The starting design was a helical minibinder of 75 residues that laid its third helix against a bacterial YCII-related domain-containing protein, with its second and fourth helices touching the edges of the site.

Target sequence: MQYLLLICDDPEAEPYDPARDTIGDWVADNDAQGRTITGNRLRPPADAKTVRVRGDETLITDGPFAETRETIAGFDLLECGSLAEALDVAARHPMARFGRVEVRAVWPFEG

Starting binder sequence: MKTEKEIIEEIAEVIKEYFSEEYIRDIRGGALDTAAGFHFFLRDLFIKLRKGKLPRDKREKALELLAEYYAAKNR

In silico complex, binder last:
């Protein structure tokens, strides 16, 4: 099953410490275990746009859809055997300590 | 003793041939001032090294300057 990890800043997280950021090990393990699908960083929330259509009007506003969305800084899409595995992988992500990681199971279209 | 701004300029000089001008502007503008920004820069350096798109010595110099930047922010 596929799991989307949303990598977020969190003002309540531990202070960032680059000596403890072992992202290389995390990436290498996911590659070795065949979990890696794709992942990237996102532009800061200040660069986000929200688009809505109401009647015949297209409305474009600055910023993310909701204020909680303003903390999303990146993502990883992983293939895991279970939610339990996805949560373990997320807990090992350095930003689980220095931020937070939201895990969302992908719900594929039937086809 | 180097200021945070001076260290950021040294980082930019080390990596500018290997990153977009837009990214260099972001770094000068505070992209490394959040945990996520710092974290994803480390990941980007790792990716570029593994793909052969950043010389090892340039990555090592960038990491040295990042440690200096972290130390300066914590004074």
């Amino acid at each position: 099953m596929q799991y989307l990890l949303l990598i977020c800043d969190d003002p309540e997280a531990e202070p960032y410490d680059p000596a403890r950021d072992t992202i290389g090990d995390w990436v290498a393990d996911n590659d070795a275990q065949g979990r890696t699908i794709t992942g990237n960083r996102l532009r800061p929330p200040a660069d986000a746009k929200t688009v809505r259509v109401r009647g015949d009007e297209t409305l474009i506003t600055d910023g993310p859809f909701a204020e909680t969305r303003e903390t999303i800084a990146g993502f990883d899409l992983l293939e895991c055997g279970s939610l339990a595995e996805a949560l373990d992988v997320a807990a090992r992500h350095p930003m689980a300590r220095f931020g937070r990681v939201e895990v969302r199971a992908v719900w594929p279209f039937e086809g | 003793m180097k200021t945070e701004k001076e260290i950021i300029e040294e980082i930019a000089e080390v990596i500018k041939e290997y990153f977009s001008e837009e990214y260099i502007r972001d770094i000068r503008g505070g992209a490394l001032d959040t945990a996520a920004g710092f974290h994803f820069f480390l990941r980007d350096l790792f990716i570029k090294l593994r793909k052969g798109k950043l010389p090892r010595d340039k990555r090592e110099k960038a990491l040295e300057l990042l440690a200096e930047y972290y130390a300066a922010k914590n004074r």

Along helix 3, binder Phe40 rested on the target's strands, binder Phe46 met a target helix, and binder Arg43 and Asp44 formed salt bridges with target Asp76 and Arg41. All structures and binding effects here were computed, not measured. Each variant made replacements in the current lead, the best binder up to that point, and was compared with it.

Due to p.Phe38Arg and p.His39Ser in helix 3, the predicted interaction was reinforced, and this variant became the current lead. The serine kept the histidine's hydrogen bond to target Asp21 with less packing, while the arginine stayed against target Tyr16 but left Pro18. A smaller residue 39 may have let the helix settle, though neither replacement was tested alone.

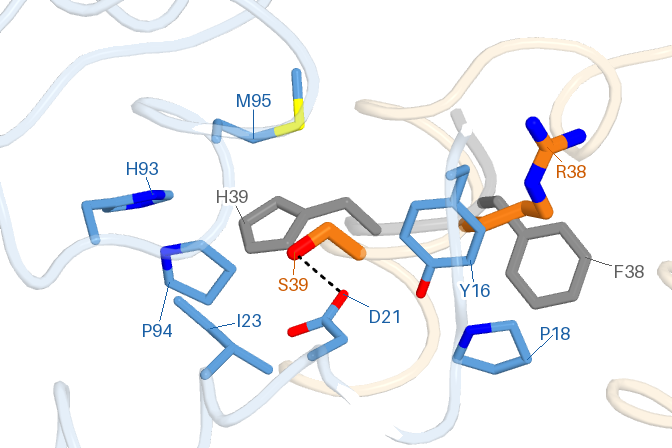
Replacements p.His39Ser and p.Phe38Arg, with old side chains gray, new ones orange, and target residues including Tyr16, Asp21 and Met95 blue. In every panel, a dashed line is a polar contact in that particular model; a bond that most other predictions lack is treated as absent in the text.

There was reason to expect that p.Ala35Ile and p.Ala36Arg made binding much weaker. Both alanines, at the start of helix 3, had touched target Met95, and the backbone of binder Ala36 had hydrogen-bonded to target Asp9. The variant could not be placed reliably, so crowding was only a plausible explanation.

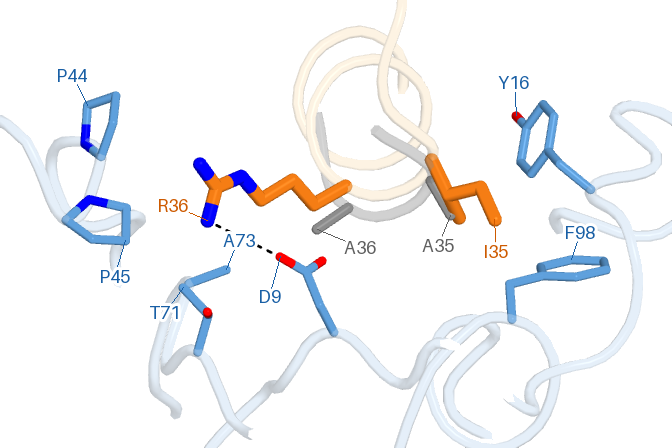
Replacements p.Ala36Arg and p.Ala35Ile with target Asp9, Tyr16 and Ala73.

With p.Asp26Ile in helix 2 and p.Phe46Ile in helix 3, predicted binding weakened. The first removed a salt bridge to target Arg43. The second exchanged a ring lying on target Gly24 and Val27 for a shorter, branched chain that only grazed that helix. Either loss could have been responsible.

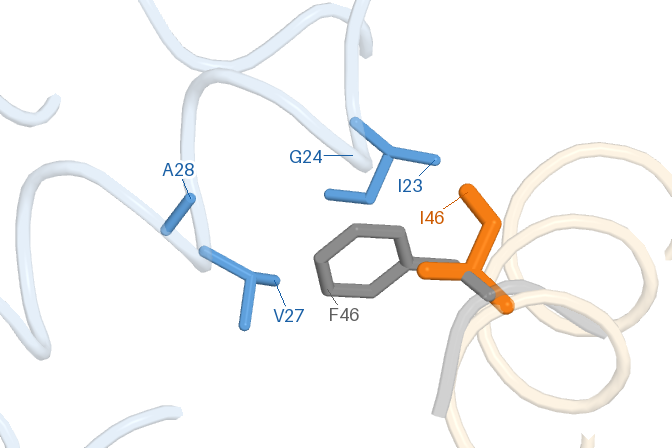
Replacement p.Phe46Ile beside target Ile23, Gly24 and Val27.

As I read the prediction, p.Asp44Pro was a large loss for binding. The aspartate had paired with target Arg41, and no trustworthy bound arrangement emerged for the variant. Proline lacks both the charge and a backbone amide hydrogen, so it probably disturbed helix 3 as well as removing the bridge.

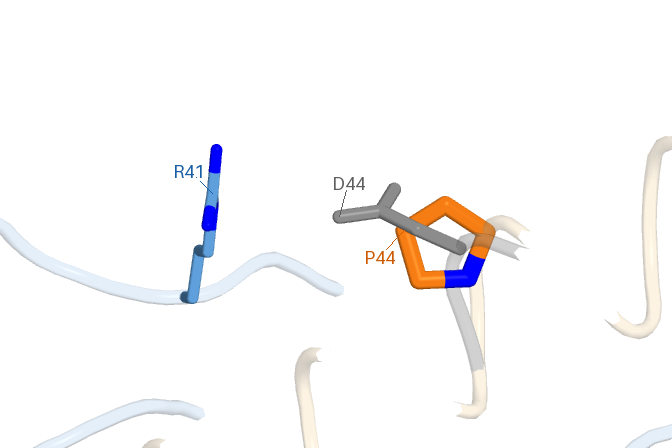
Replacement p.Asp44Pro with target Arg41.

The thing to know about p.Ala36Met and p.Phe46Lys was that they greatly weakened the modelled interaction. The binder's placement became too uncertain to read contacts from. Methionine may have been too bulky beside target Asp9 and Met95, and lysine a poor substitute for a ring on nonpolar target Val27.

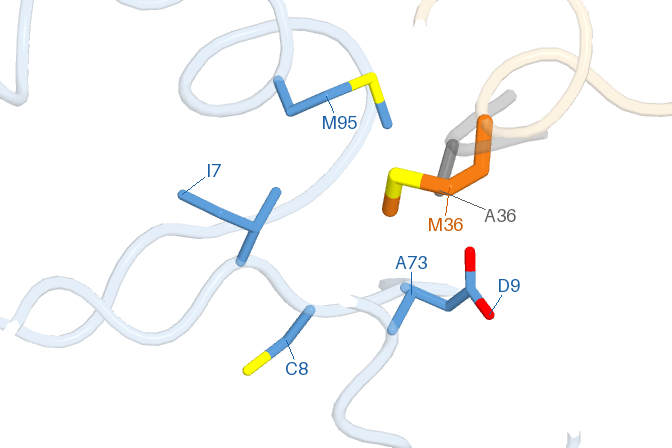
Replacement p.Ala36Met with target Ile7, Asp9 and Met95.

Owing to p.Arg38Trp in helix 3 and p.Tyr70Val in helix 4, the computed interaction grew stronger, and both were carried forward. Each new side chain lay against target Tyr16, although the binder tyrosine's hydrogen bond to that residue's backbone was gone. A broad indole and a compact valine may together have suited the target's ring better.

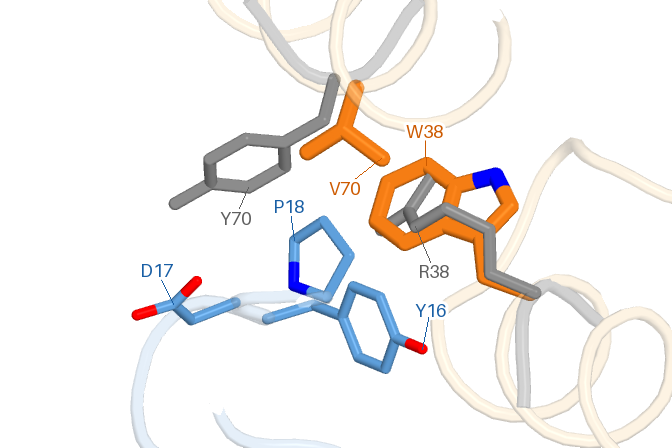
Replacements p.Tyr70Val and p.Arg38Trp near target Tyr16, Asp17 and Pro18.

There were grounds to expect that p.Ala67Gln in helix 4 made binding neither stronger nor weaker. Glutamine reached target Pro18, which alanine had only brushed, but this peripheral contact apparently added little, and the alanine stayed.

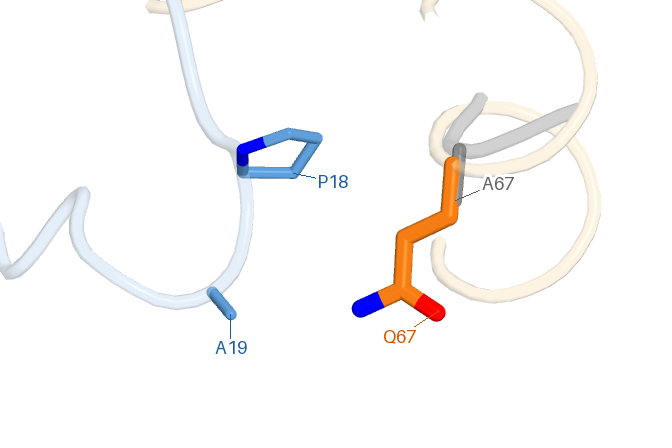
Replacement p.Ala67Gln beside target Pro18 and Ala19.

With p.Phe40Met and p.Leu42Lys in helix 3, predicted binding held steady, and the current lead stood. Methionine still touched target Ile7 and Arg41 but lost Ala73 and Gly74. Lysine added hydrogen bonds to the backbone of target Pro18 and Asp21, which leucine's side chain could not make. A loss and a gain may have cancelled.

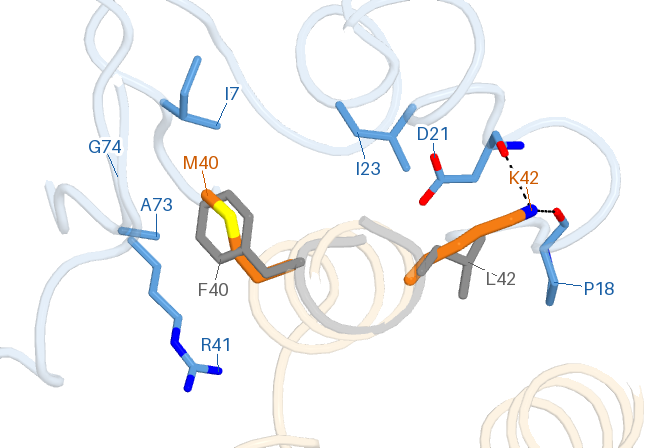
Replacements p.Phe40Met and p.Leu42Lys with target Ile7, Pro18, Asp21 and Arg41.

The way I saw it, p.Gly37Gln was a predicted gain for binding, and it entered the current lead. Glycine had made no lasting contact and glutamine merely skimmed target Pro44, so direct contact explained little. Replacing a flexible glycine may have steadied helix 3, where binder Ala35 gained a backbone hydrogen bond to target Asp9.

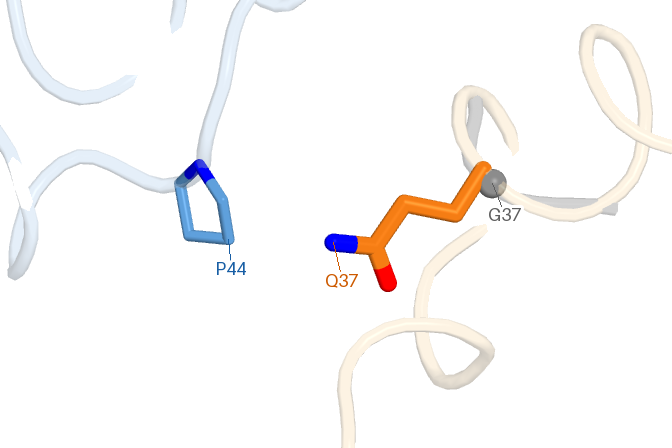
Replacement p.Gly37Gln near target Pro44.

The point about p.Ala36Lys and p.Arg50Trp, at opposite ends of helix 3, was that they sharply weakened the computed interaction. Lysine formed a salt bridge with target Asp9, but binder Thr34 and Ala35 lost their hydrogen bonds to it. Tryptophan touched target Ala28 and gave up arginine's bridge to target Asp31. The new charge pair apparently could not repay those losses.

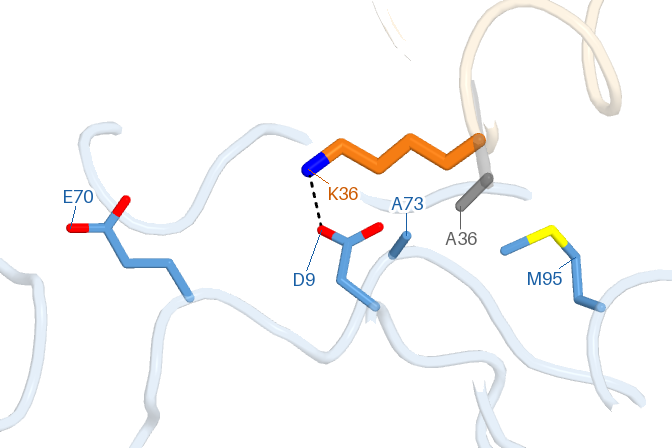
Replacement p.Ala36Lys with target Asp9, Ala73 and Met95.

Due to p.Ala36Ile alone, the predicted interaction was undermined. Isoleucine touched more of the target, including Ile7, Cys8 and Ala73, yet the hydrogen bonds from binder residues 34, 35 and 36 to target Asp9 all disappeared. Bulk here seemed to push the start of the helix off its polar partner.

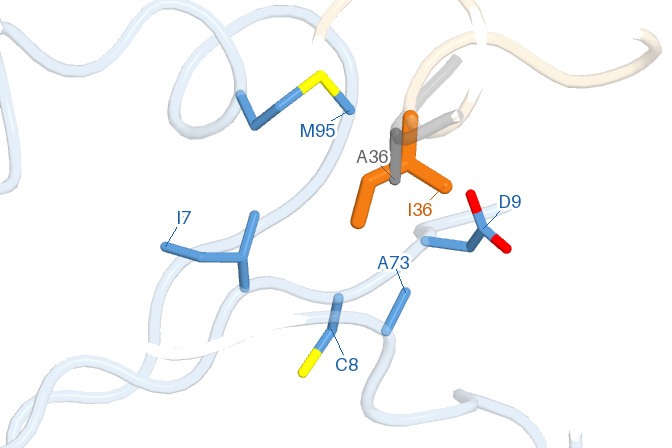
Replacement p.Ala36Ile among target Ile7, Cys8, Asp9, Ala73 and Met95.

There was reason to expect that p.Phe40Tyr left binding about as strong as before, and it was not kept. Both rings covered target Ile7, Arg41, Ala73 and Gly74, suggesting that the hydroxyl was tolerated on these strands but offered nothing extra.

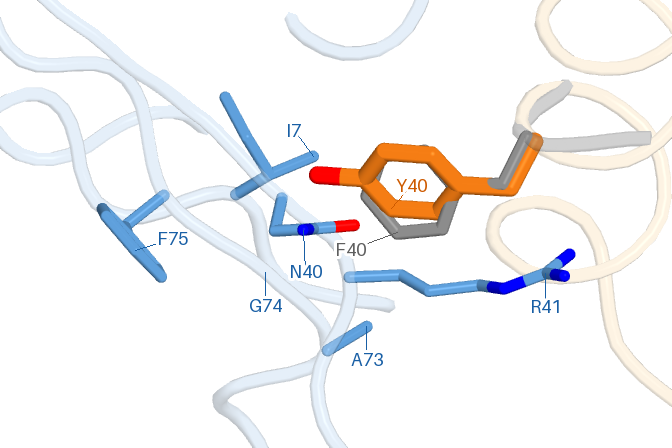
Replacement p.Phe40Tyr with target Ile7, Arg41, Ala73 and Gly74.

With p.Trp38Leu and p.Arg43Tyr, modelled binding weakened. Leucine still met target Tyr16, and tyrosine preserved the packing against target Ile23 and Val27, but the salt bridge to target Asp76 was lost. The missing charge was a likely cause, though the smaller residue 38 could have contributed.

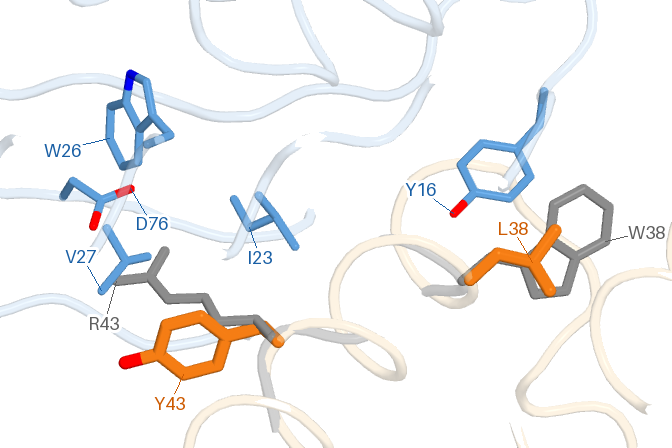
Replacements p.Arg43Tyr and p.Trp38Leu with target Tyr16, Ile23, Val27 and Asp76.

To my eye, p.Ala35His with p.Ser39Leu was a loss for predicted binding. Histidine reached the backbone of target Phe98, and leucine spread over target Ile23, His93 and Pro94. However, these positions no longer hydrogen-bonded to target Asp9 and Asp21, and broader packing probably made poor compensation to those carboxylates.

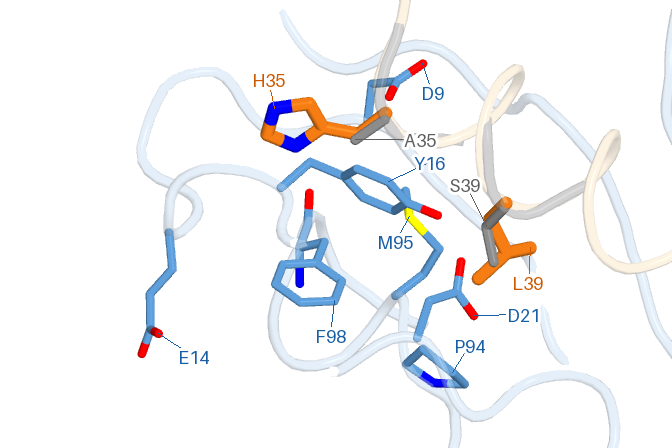
Replacements p.Ala35His and p.Ser39Leu near target Asp9, Asp21, Met95 and Phe98.

The thing to know about p.Phe40Gly and p.Leu42Trp was that they severely weakened the predicted interaction. Glycine all but vacated the strand surface that phenylalanine had covered, and may also have loosened the helix. Tryptophan extended beyond target Asp21 to Ile23 and Gly24, but its own effect could not be separated.

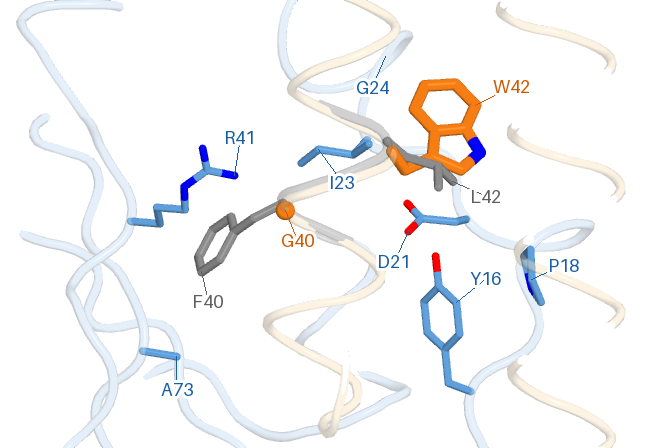
Replacements p.Leu42Trp and p.Phe40Gly with target Asp21, Ile23, Arg41 and Ala73.

After p.Ala31Leu and p.Thr34Lys, in the loop before helix 3, the computed interaction was undisturbed, and neither was retained. Binder residue 31 had no persistent contact in either form. Lysine stayed against target Asp9 without threonine's hydrogen bond, so that particular bond appeared dispensable.

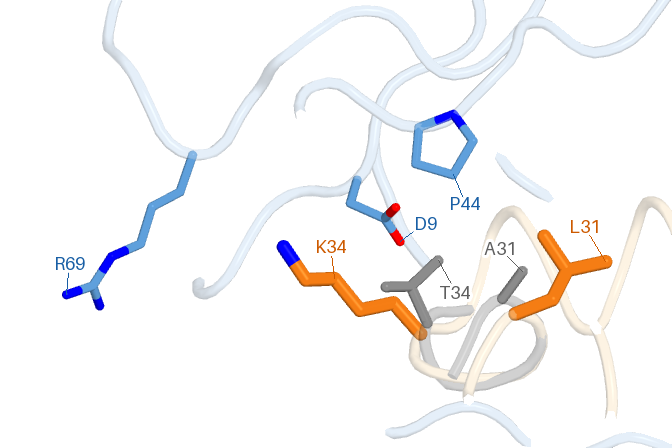
Replacements p.Thr34Lys and p.Ala31Leu with target Asp9, Pro44 and Arg69.

One could expect that p.Ala36Ser and p.Trp38Met made binding neither tighter nor looser, so the current lead remained. The small serine kept the backbone hydrogen bond to target Asp9 and added its own, perhaps offsetting those lost from binder Thr34 and Ala35. Methionine took over tryptophan's contact with target Tyr16.

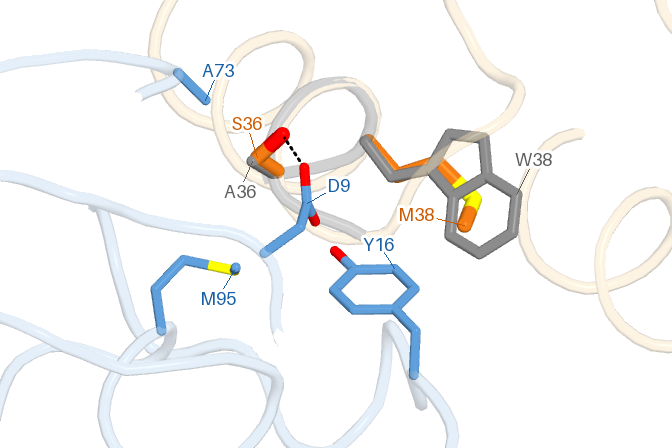
Replacements p.Ala36Ser and p.Trp38Met beside target Asp9, Tyr16 and Met95.

With p.Asp26Tyr and p.Leu42Arg, predicted binding improved, and both joined the current lead. Tyrosine traded the salt bridge with target Arg43 for packing along target Arg43, Pro44 and Asp47, plus a hydrogen bond to the last. Arginine hydrogen-bonded to the backbone of target Pro18 and Asp21, as lysine had earlier, but now with binder Phe40 intact. Either replacement, or both, could have supplied the gain.

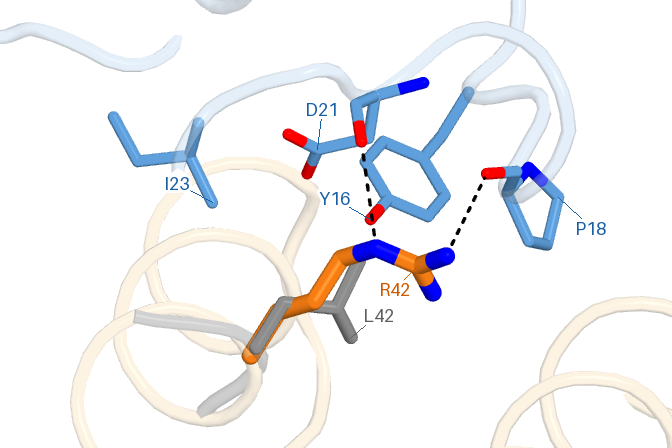
Replacement p.Leu42Arg near target Pro18, Asp21 and Ile23.

The way I saw it, p.Ser39Thr with p.Phe46Leu was a computed loss for binding. Threonine kept serine's contacts with target Asp21 and Met95, whereas leucine touched target Gly24 but no longer Val27. This echoed the isoleucine at binder position 46 and pointed to the missing ring, although neither variant isolated it.

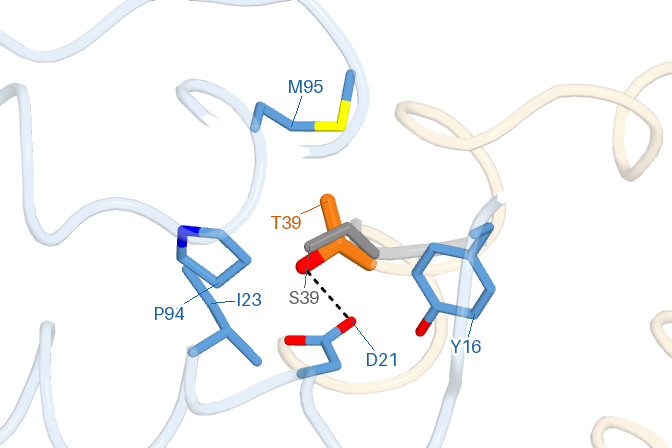
Replacement p.Ser39Thr with target Asp21, Pro94 and Met95.

The best design overall carried p.Asp26Tyr, p.Gly37Gln, p.Phe38Trp, p.His39Ser, p.Leu42Arg and p.Tyr70Val. It was predicted to bind far better than the starting design, with a confidently modelled interface.

Final binder sequence: MKTEKEIIEEIAEVIKEYFSEEYIRYIRGGALDTAAQWSFFRRDLFIKLRKGKLPRDKREKALELLAEYVAAKNR

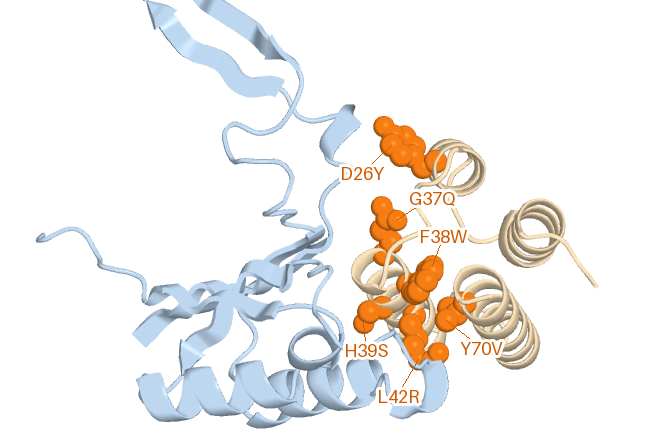
The whole final complex, with the target pale blue, the binder pale orange, and side chains that differ from the start as orange spheres.

The predictions favored an interface carried by binder helix 3. It did best with alanine at 35 and alanine or serine at 36 beside target Asp9, and a small hydrogen-bonding residue at 39 for target Asp21. Phenylalanine or tyrosine suited position 40 on the target's strands, with methionine tolerated in one pairing, and phenylalanine at 46 reached target Val27. Binder Arg43, Asp44 and Arg50 matched the charges of target Asp76, Arg41 and Asp31.

Around that core, the predictions favored glutamine over glycine at binder position 37, tryptophan at 38 together with valine at 70, and tyrosine at 26 together with arginine at 42. They went against bulk at 36 and proline at 44, and against paired replacements that enlarged 35 and 39, emptied 40, removed the ring at 46 or neutralized 43 or 50. Extra packing was generally disfavored when it cost helix 3 its polar bonds to the target's aspartates.